Substitutions in a nanobody directed at Treponema RsfS

Target, the ribosomal silencing factor RsfS from Treponema: MSANGAASAVAEALCDARAEDVCVFDVSARCGWADFAVVATVPGLLHGTHRLVCEQAARFGLREVHRKKRGLCEEQWRVLDFGSILVHLMSAQARAFYDLDRLWQDCLVAR

Starting nanobody, numbered sequentially along its chain: EVQLVESGGGLVQPGGSLRLSCAASGFTISDSWMSWVRQAPGKGLEWIGRIYDDGEIYYNPSLESLVTISRDNSKNTLYLQMNSLRAEDTATYYCARLVYNLGDPLDPYEVYWGQGTTVTVSS

Predicted structure:
């Protein structure tokens, strides 16, 4: 099961669920254990989108091994760790403050 | 050891101007991404803008006409100039240092916060 296929499927599901600015980054050169990071801006509460991502990852045999709540307050940023892929769900404020897009600009996977 | 100390807050009349300072110690501000953030009473945090290590500056579009970020590397100090202040600009203002961990995409940043300085815009 390809990590690229799982990352793409999660990204597509996030777009269908109206997450904004969904990007996939190939972080494999920067990290010894993860291949892709998916970053999405989620309007509103993160809970439903969190469940959607877990459901999509499960179709590829991936299970969440660790979850971290990050950001300026508790509901602004969740990092969902599926091992080979990571999913960052962020509010618009968190996305602007942390600017993962610039941090990983050289890792962006073309869509 | 890393310290960020904001100053320059206080009471100001609507339409007035104020310059906030963030004095940094324990690191060189031109080697980090530095940001200003504010929190109005009872509200969430709002990002104001960021200066990158190369000096490029980005602002929250809703605030861009009201604020100017600058730094003085000889004083290791970050500044926020605010103009045409309104009652809605009443908040605690924080500077923040972002240190990125390129090898850890699960935990890509460590953030250092100042204690904040309070601005009250009132007649």

All structures and effects on binding described here were computational predictions, not measurements.

1. The binder bearing phenylalanine in place of Trp33, tryptophan in place of Tyr100 and tyrosine in place of Leu106 was predicted to engage RsfS more tightly than the starting design did. In CDR3, Tyr106 kept leucine's contacts with target Trp33, Val79 and Asp81 and added target Arg67 and Leu86, suggesting that a ring covered this partly polar surface better. Binder Trp100 still met target Leu103, while CDR1 position 33 lost its contacts. All three substitutions were carried forward as the current lead.

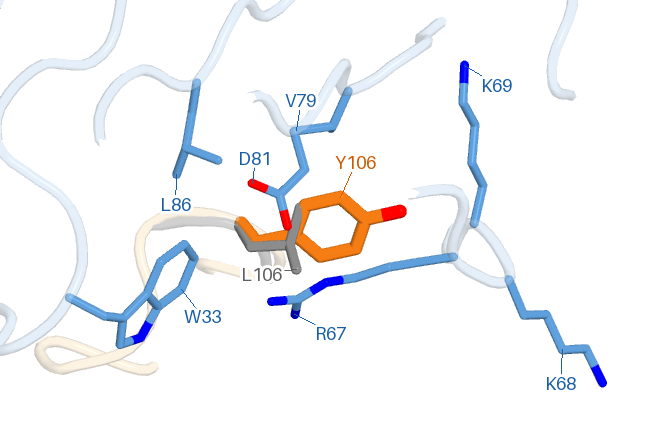
Tyrosine (orange) in place of Leu106 (gray), with target residues including Trp33, Arg67 and Leu86 (blue). Throughout, dashed lines are the polar contacts of just the one model drawn; only those that persist from model to model count as bonds in the text.

2. With tryptophan in place of Asp104, asparagine in place of Asp107 and aspartate in place of Glu110, predicted binding was far worse. Neutralizing binder Asp107 removed the charge that had paired with target Arg70, a possible cause, although the variant could not be placed reliably.

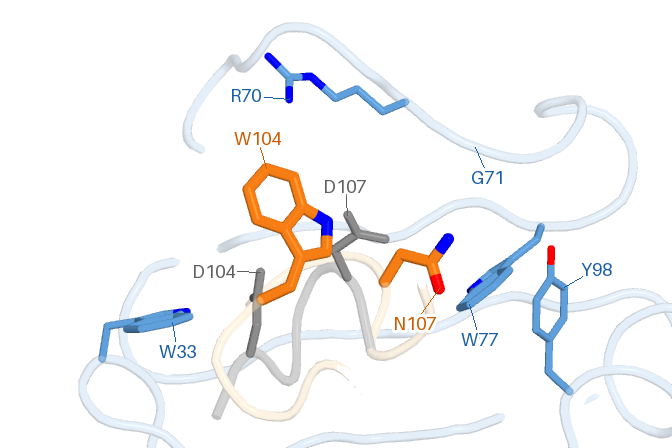
Asparagine in place of Asp107 and tryptophan in place of Asp104, with target Trp33 and Arg70.

3. With tryptophan in place of both Asp104 and Glu110, and glutamate in place of Tyr106, the modelled interaction suffered severely. No dependable structure emerged, but an acid at binder position 106 might have repelled target Asp81.

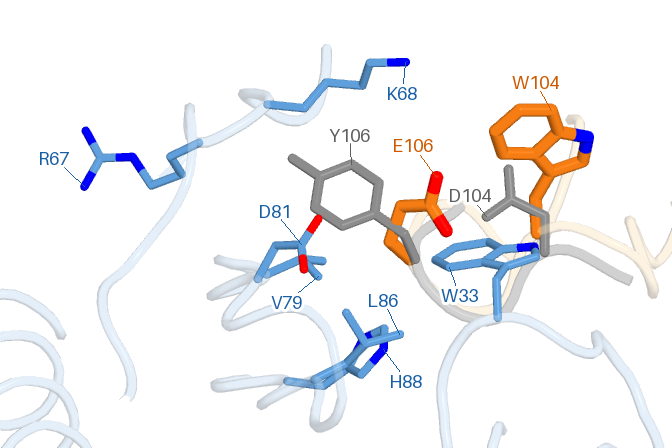
Glutamate in place of Tyr106 and tryptophan in place of Asp104, with target Trp33 and Asp81.

4. The binder bearing glycine in place of Asp104 and asparagine in place of both Asp107 and Glu110 was predicted to hold far less tightly than the current lead. It docked differently, with its Asn107 against target Trp77 and no salt bridge to target Arg70. The CDR3 acids may have helped to orient the loop.

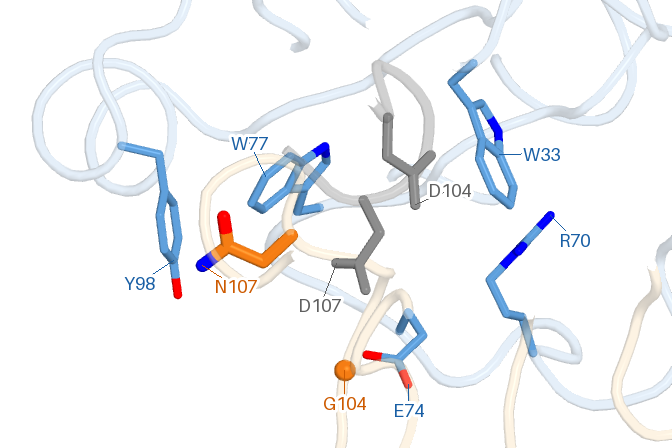
Asparagine in place of Asp107 and glycine in place of Asp104, with target Arg70 and Trp77.

5. With glutamate in place of Tyr52, tyrosine in place of Asp54 and histidine in place of Tyr106, computed binding was much worse. The new geometry was uncertain, but CDR2 had given up the side chains that hydrogen-bonded to target Asp99 and formed a salt bridge with target Arg102.

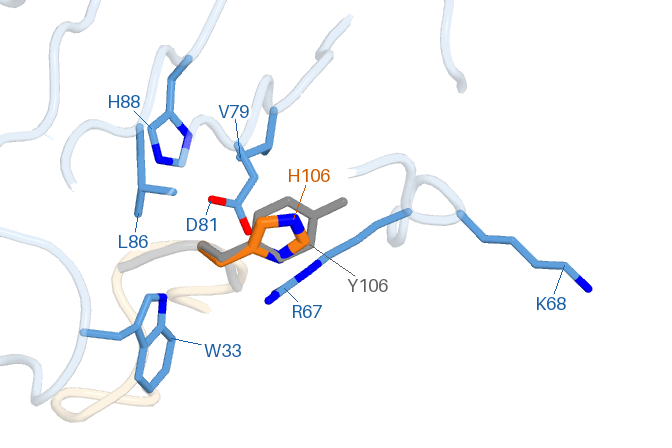
Histidine in place of Tyr106, with target Trp33, Val79 and Asp81.

6. With lysine in place of Tyr58, tyrosine in place of Leu98 and leucine in place of Tyr106, the predicted interaction suffered. Binder Tyr98 gained a hydrogen bond to the backbone of target Phe97 but lost contact with target Tyr98. Binder Leu106 retained most of tyrosine's partners, and Lys58 in CDR2 had none. These mixed exchanges singled out no cause.

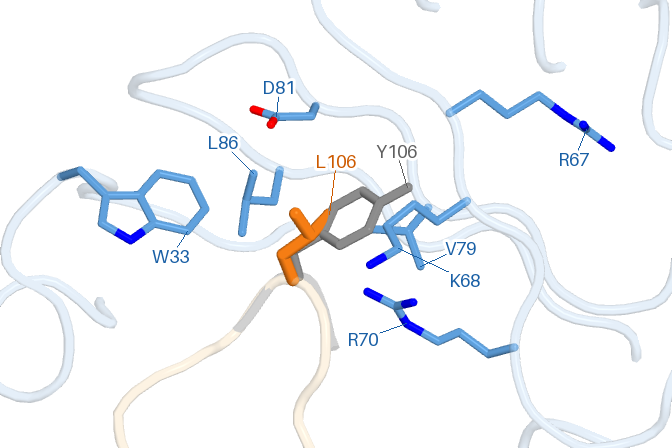
Leucine in place of Tyr106, with target Trp33, Lys68 and Arg70.

7. The binder bearing phenylalanine in place of Ser35 and tryptophan in place of Tyr109 was expected to engage far less tightly than the current lead. Its Ser35 had rested against target Phe97, and its Tyr109 had hydrogen-bonded to the target backbone at Tyr98 and Asp99. Bulkier rings may have fitted poorly, though no reliable structure showed this.

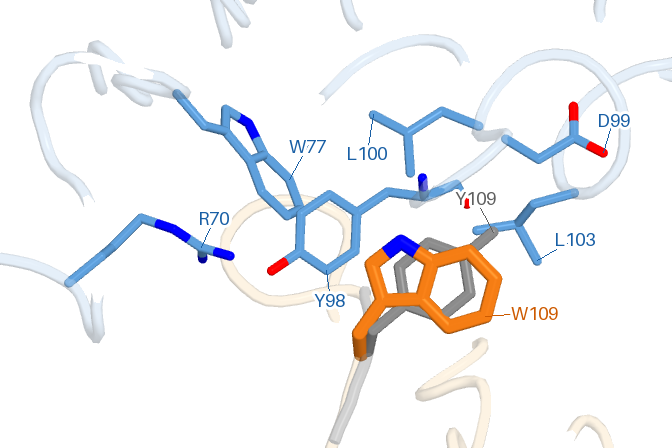
Tryptophan in place of Tyr109, with target Tyr98, Asp99 and Leu100.

8. With isoleucine in place of Leu98 and tyrosine in place of Leu102, modelled binding was worse. Binder Ile98 touched target Phe97 but no longer target Tyr98, and binder Tyr109 lost its hydrogen bond to the backbone of target Asp99. Closer packing of the new tyrosine against target Arg30 and Leu103 apparently did not compensate.

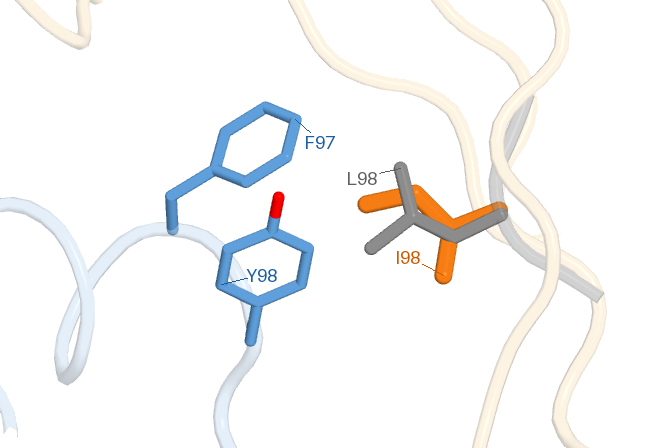
Isoleucine in place of Leu98, with target Phe97 and Tyr98.

9. With glutamate in place of Tyr106 and tryptophan in place of Val111, the computed interaction suffered greatly, and the binder's placement was uncertain. Its Val111 had only grazed target Phe97 and Tyr98. Either crowding there or lost aromatic packing at binder position 106 could have contributed.

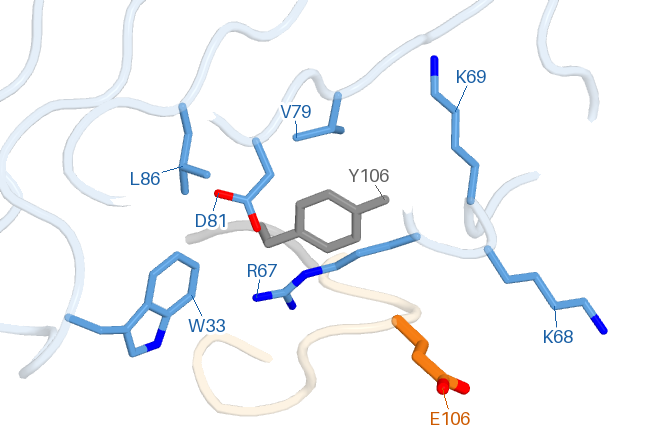
Glutamate in place of Tyr106, overlaid on the earlier design's pose, with target Trp33 and Asp81.

10. The binder bearing methionine in place of Ser35, glutamate in place of Tyr106 and isoleucine in place of Tyr109 was predicted to bind far less tightly than the current lead. It yielded no trustworthy complex. Glutamate again replaced a ring that had covered target Val79 and Leu86, plausibly a poor match for these nonpolar residues.

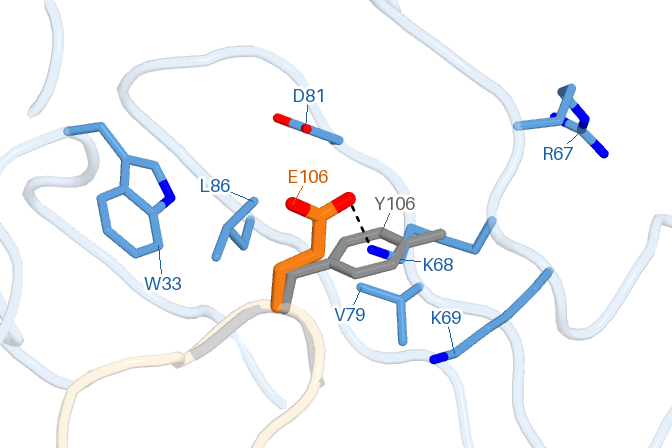
Glutamate in place of Tyr106, with target Val79, Asp81 and Leu86.

11. With isoleucine in place of Leu98 and valine in place of Tyr109, the predicted interaction benefited. Binder Val109 lay against target Trp77 and Tyr98 without tyrosine's hydrogen bonds. Binder Trp100 now hydrogen-bonded to the backbone of target Tyr98 and, with binder Phe33, contacted target Asp99, so the smaller residue may have let its neighbours settle. Binder Ile98 touched only target Phe97, as in variant 8, which hinted at a role for valine without isolating it. This variant became the current lead.

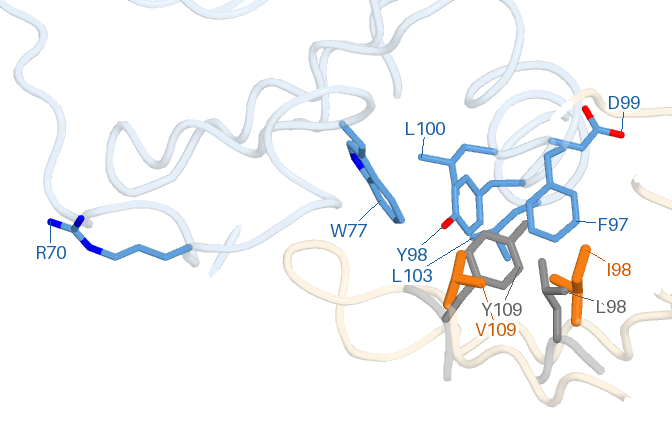
Valine in place of Tyr109 and isoleucine in place of Leu98, with target Trp77, Phe97 and Tyr98.

12. With glutamine in place of Ile98, threonine in place of Pro105 and glutamate in place of Tyr106, expected binding was far worse. Binder Pro105 had nestled among target Val27, Cys31, Leu86 and Trp104. All three substitutions brought polarity to largely hydrophobic contacts, a likely cost, although the new arrangement remained unresolved.

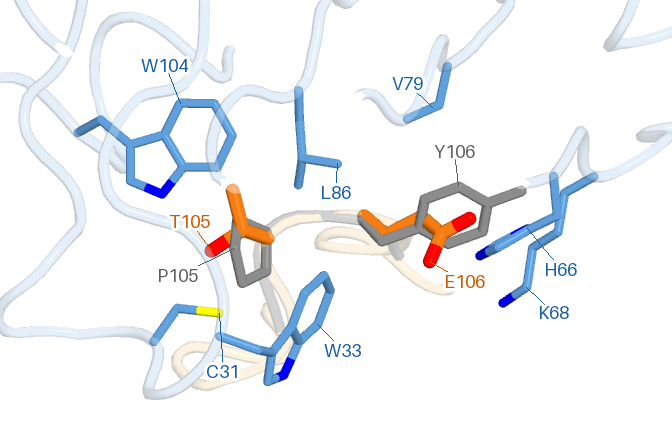
Glutamate in place of Tyr106 and threonine in place of Pro105, with target Cys31, Leu86 and Trp104.

13. With lysine in place of Ser35 and methionine in place of Tyr58, the modelled interaction suffered heavily. The lysine hydrogen-bonded to the backbone of target Phe97, while the methionine made no lasting contact. Binder Phe33 left target Tyr98 and Asp99, and framework Trp47 lost its hydrogen bond to target Gln93. These losses may have outweighed the new bond.

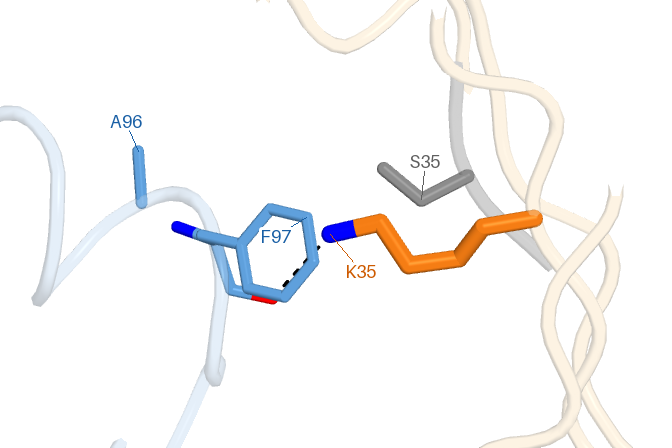
Lysine in place of Ser35, with target Ala96 and Phe97.

14. The binder bearing leucine in place of Tyr106 and tyrosine in place of Val109 was predicted to engage far less tightly than the current lead. Leucine kept the same partners, but binder Trp100 lost its hydrogen bond to target Tyr98, and binder Pro108 parted from target Trp104. This fitted the idea that tyrosine at binder position 109 competed with its neighbours.

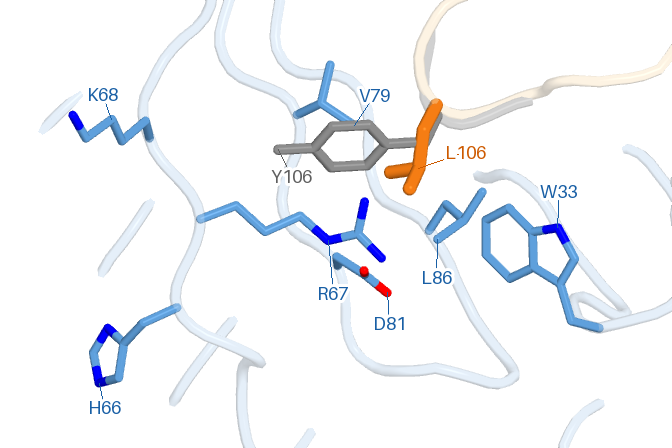
Leucine in place of Tyr106, with target Trp33, Val79 and Leu86.

15. With lysine in place of Trp100 and phenylalanine in place of Pro108, computed binding was much worse. The lysine formed a salt bridge with target Asp106 but lacked tryptophan's bond to the target backbone and approached target Arg30, a like charge. The phenylalanine reached further hydrophobic residues, yet binder Ser35 left target Phe97, suggesting a disturbed fit.

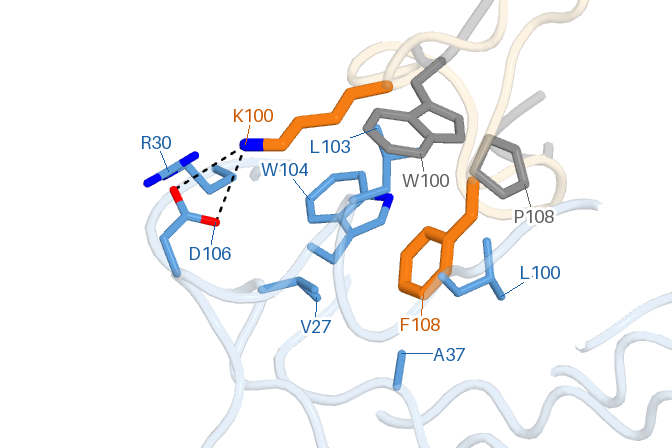
Phenylalanine in place of Pro108 and lysine in place of Trp100, with target Arg30, Trp104 and Asp106.

16. With leucine in place of Tyr52, aspartate in place of Leu102 and glycine in place of Asp107, the predicted interaction suffered severely. Binder Asp102 gained a salt bridge with target Arg30. However, leucine could not supply tyrosine's hydrogen bond to target Asp99, and binder Asp54 separated from target Arg102, so the weakened CDR2 network may have mattered more.

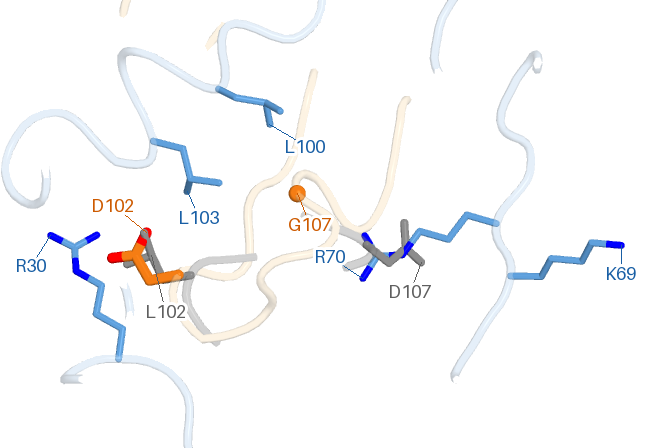
Aspartate in place of Leu102 and glycine in place of Asp107, with target Arg30 and Arg70.

17. The binder bearing glutamate in place of Asp54 and methionine in place of Gly103 was predicted to engage about as tightly as the current lead, which was retained. The methionine only brushed target Arg30, Cys31 and Trp33. The glutamate lost aspartate's salt bridge to target Arg102, perhaps tolerable because binder Glu56 also paired with that arginine.

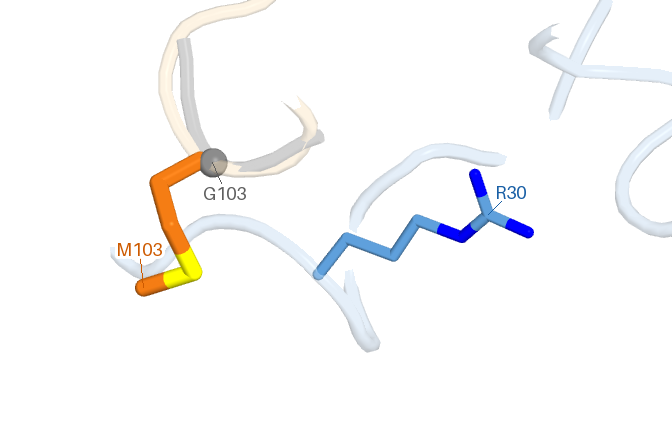
Methionine in place of Gly103, with target Arg30.

18. With arginine in place of Ser35 and serine in place of Gly103, modelled binding was essentially unaffected, and neither substitution was kept. The arginine hydrogen-bonded to the target backbone at Phe97 and Tyr98, while binder Trp100 lost its bond there and binder Phe33 lost its packing. Gains and losses apparently cancelled, with the new serine remaining peripheral.

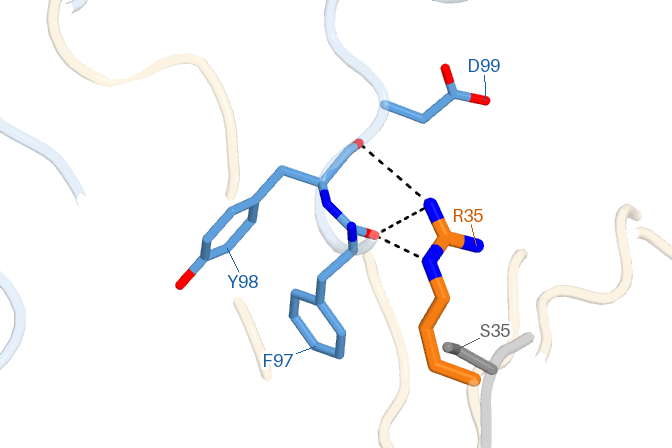
Arginine in place of Ser35, with target Phe97, Tyr98 and Asp99.

The best design overall was variant 11: EVQLVESGGGLVQPGGSLRLSCAASGFTISDSFMSWVRQAPGKGLEWIGRIYDDGEIYYNPSLESLVTISRDNSKNTLYLQMNSLRAEDTATYYCARIVWNLGDPYDPVEVYWGQGTTVTVSS

It carried Phe33, Ile98, Trp100, Tyr106 and Val109 and was predicted to bind far better than the starting nanobody, with moderate confidence in the modelled interface.

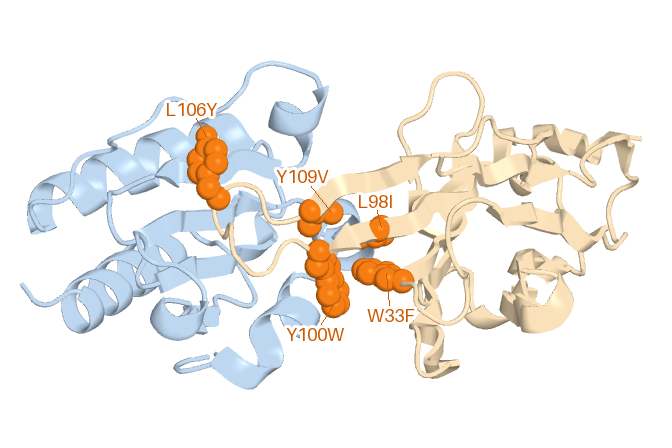
The final complex, with the target pale blue, the binder pale orange and side chains that differ from the start as orange spheres.

The predictions favored a largely hydrophobic CDR3. Binder Pro105 and Pro108 lay against target His88 and Trp104, an aromatic ring at binder position 106 covered target Trp33, Val79 and Leu86, and a compact residue at binder position 109 seemed to let Trp100 of the same loop reach the target backbone. Target Phe97 was surrounded by binder Ser35 and the nonpolar binder residues Val37, Trp47, Ile98, Val111 and Trp113. CDR2 supplied polar partners: Arg50 and Tyr52 for target Asp99, and acidic side chains for target Arg102.

The predictions disfavored variants that replaced binder Tyr106, notably with glutamate, altered either CDR3 proline, or removed binder Tyr52, Trp100 or Asp107. New hydrogen bonds and salt bridges often brought no predicted gain when established contacts were lost alongside them. Because substitutions always came in groups, each positional preference remained an inference.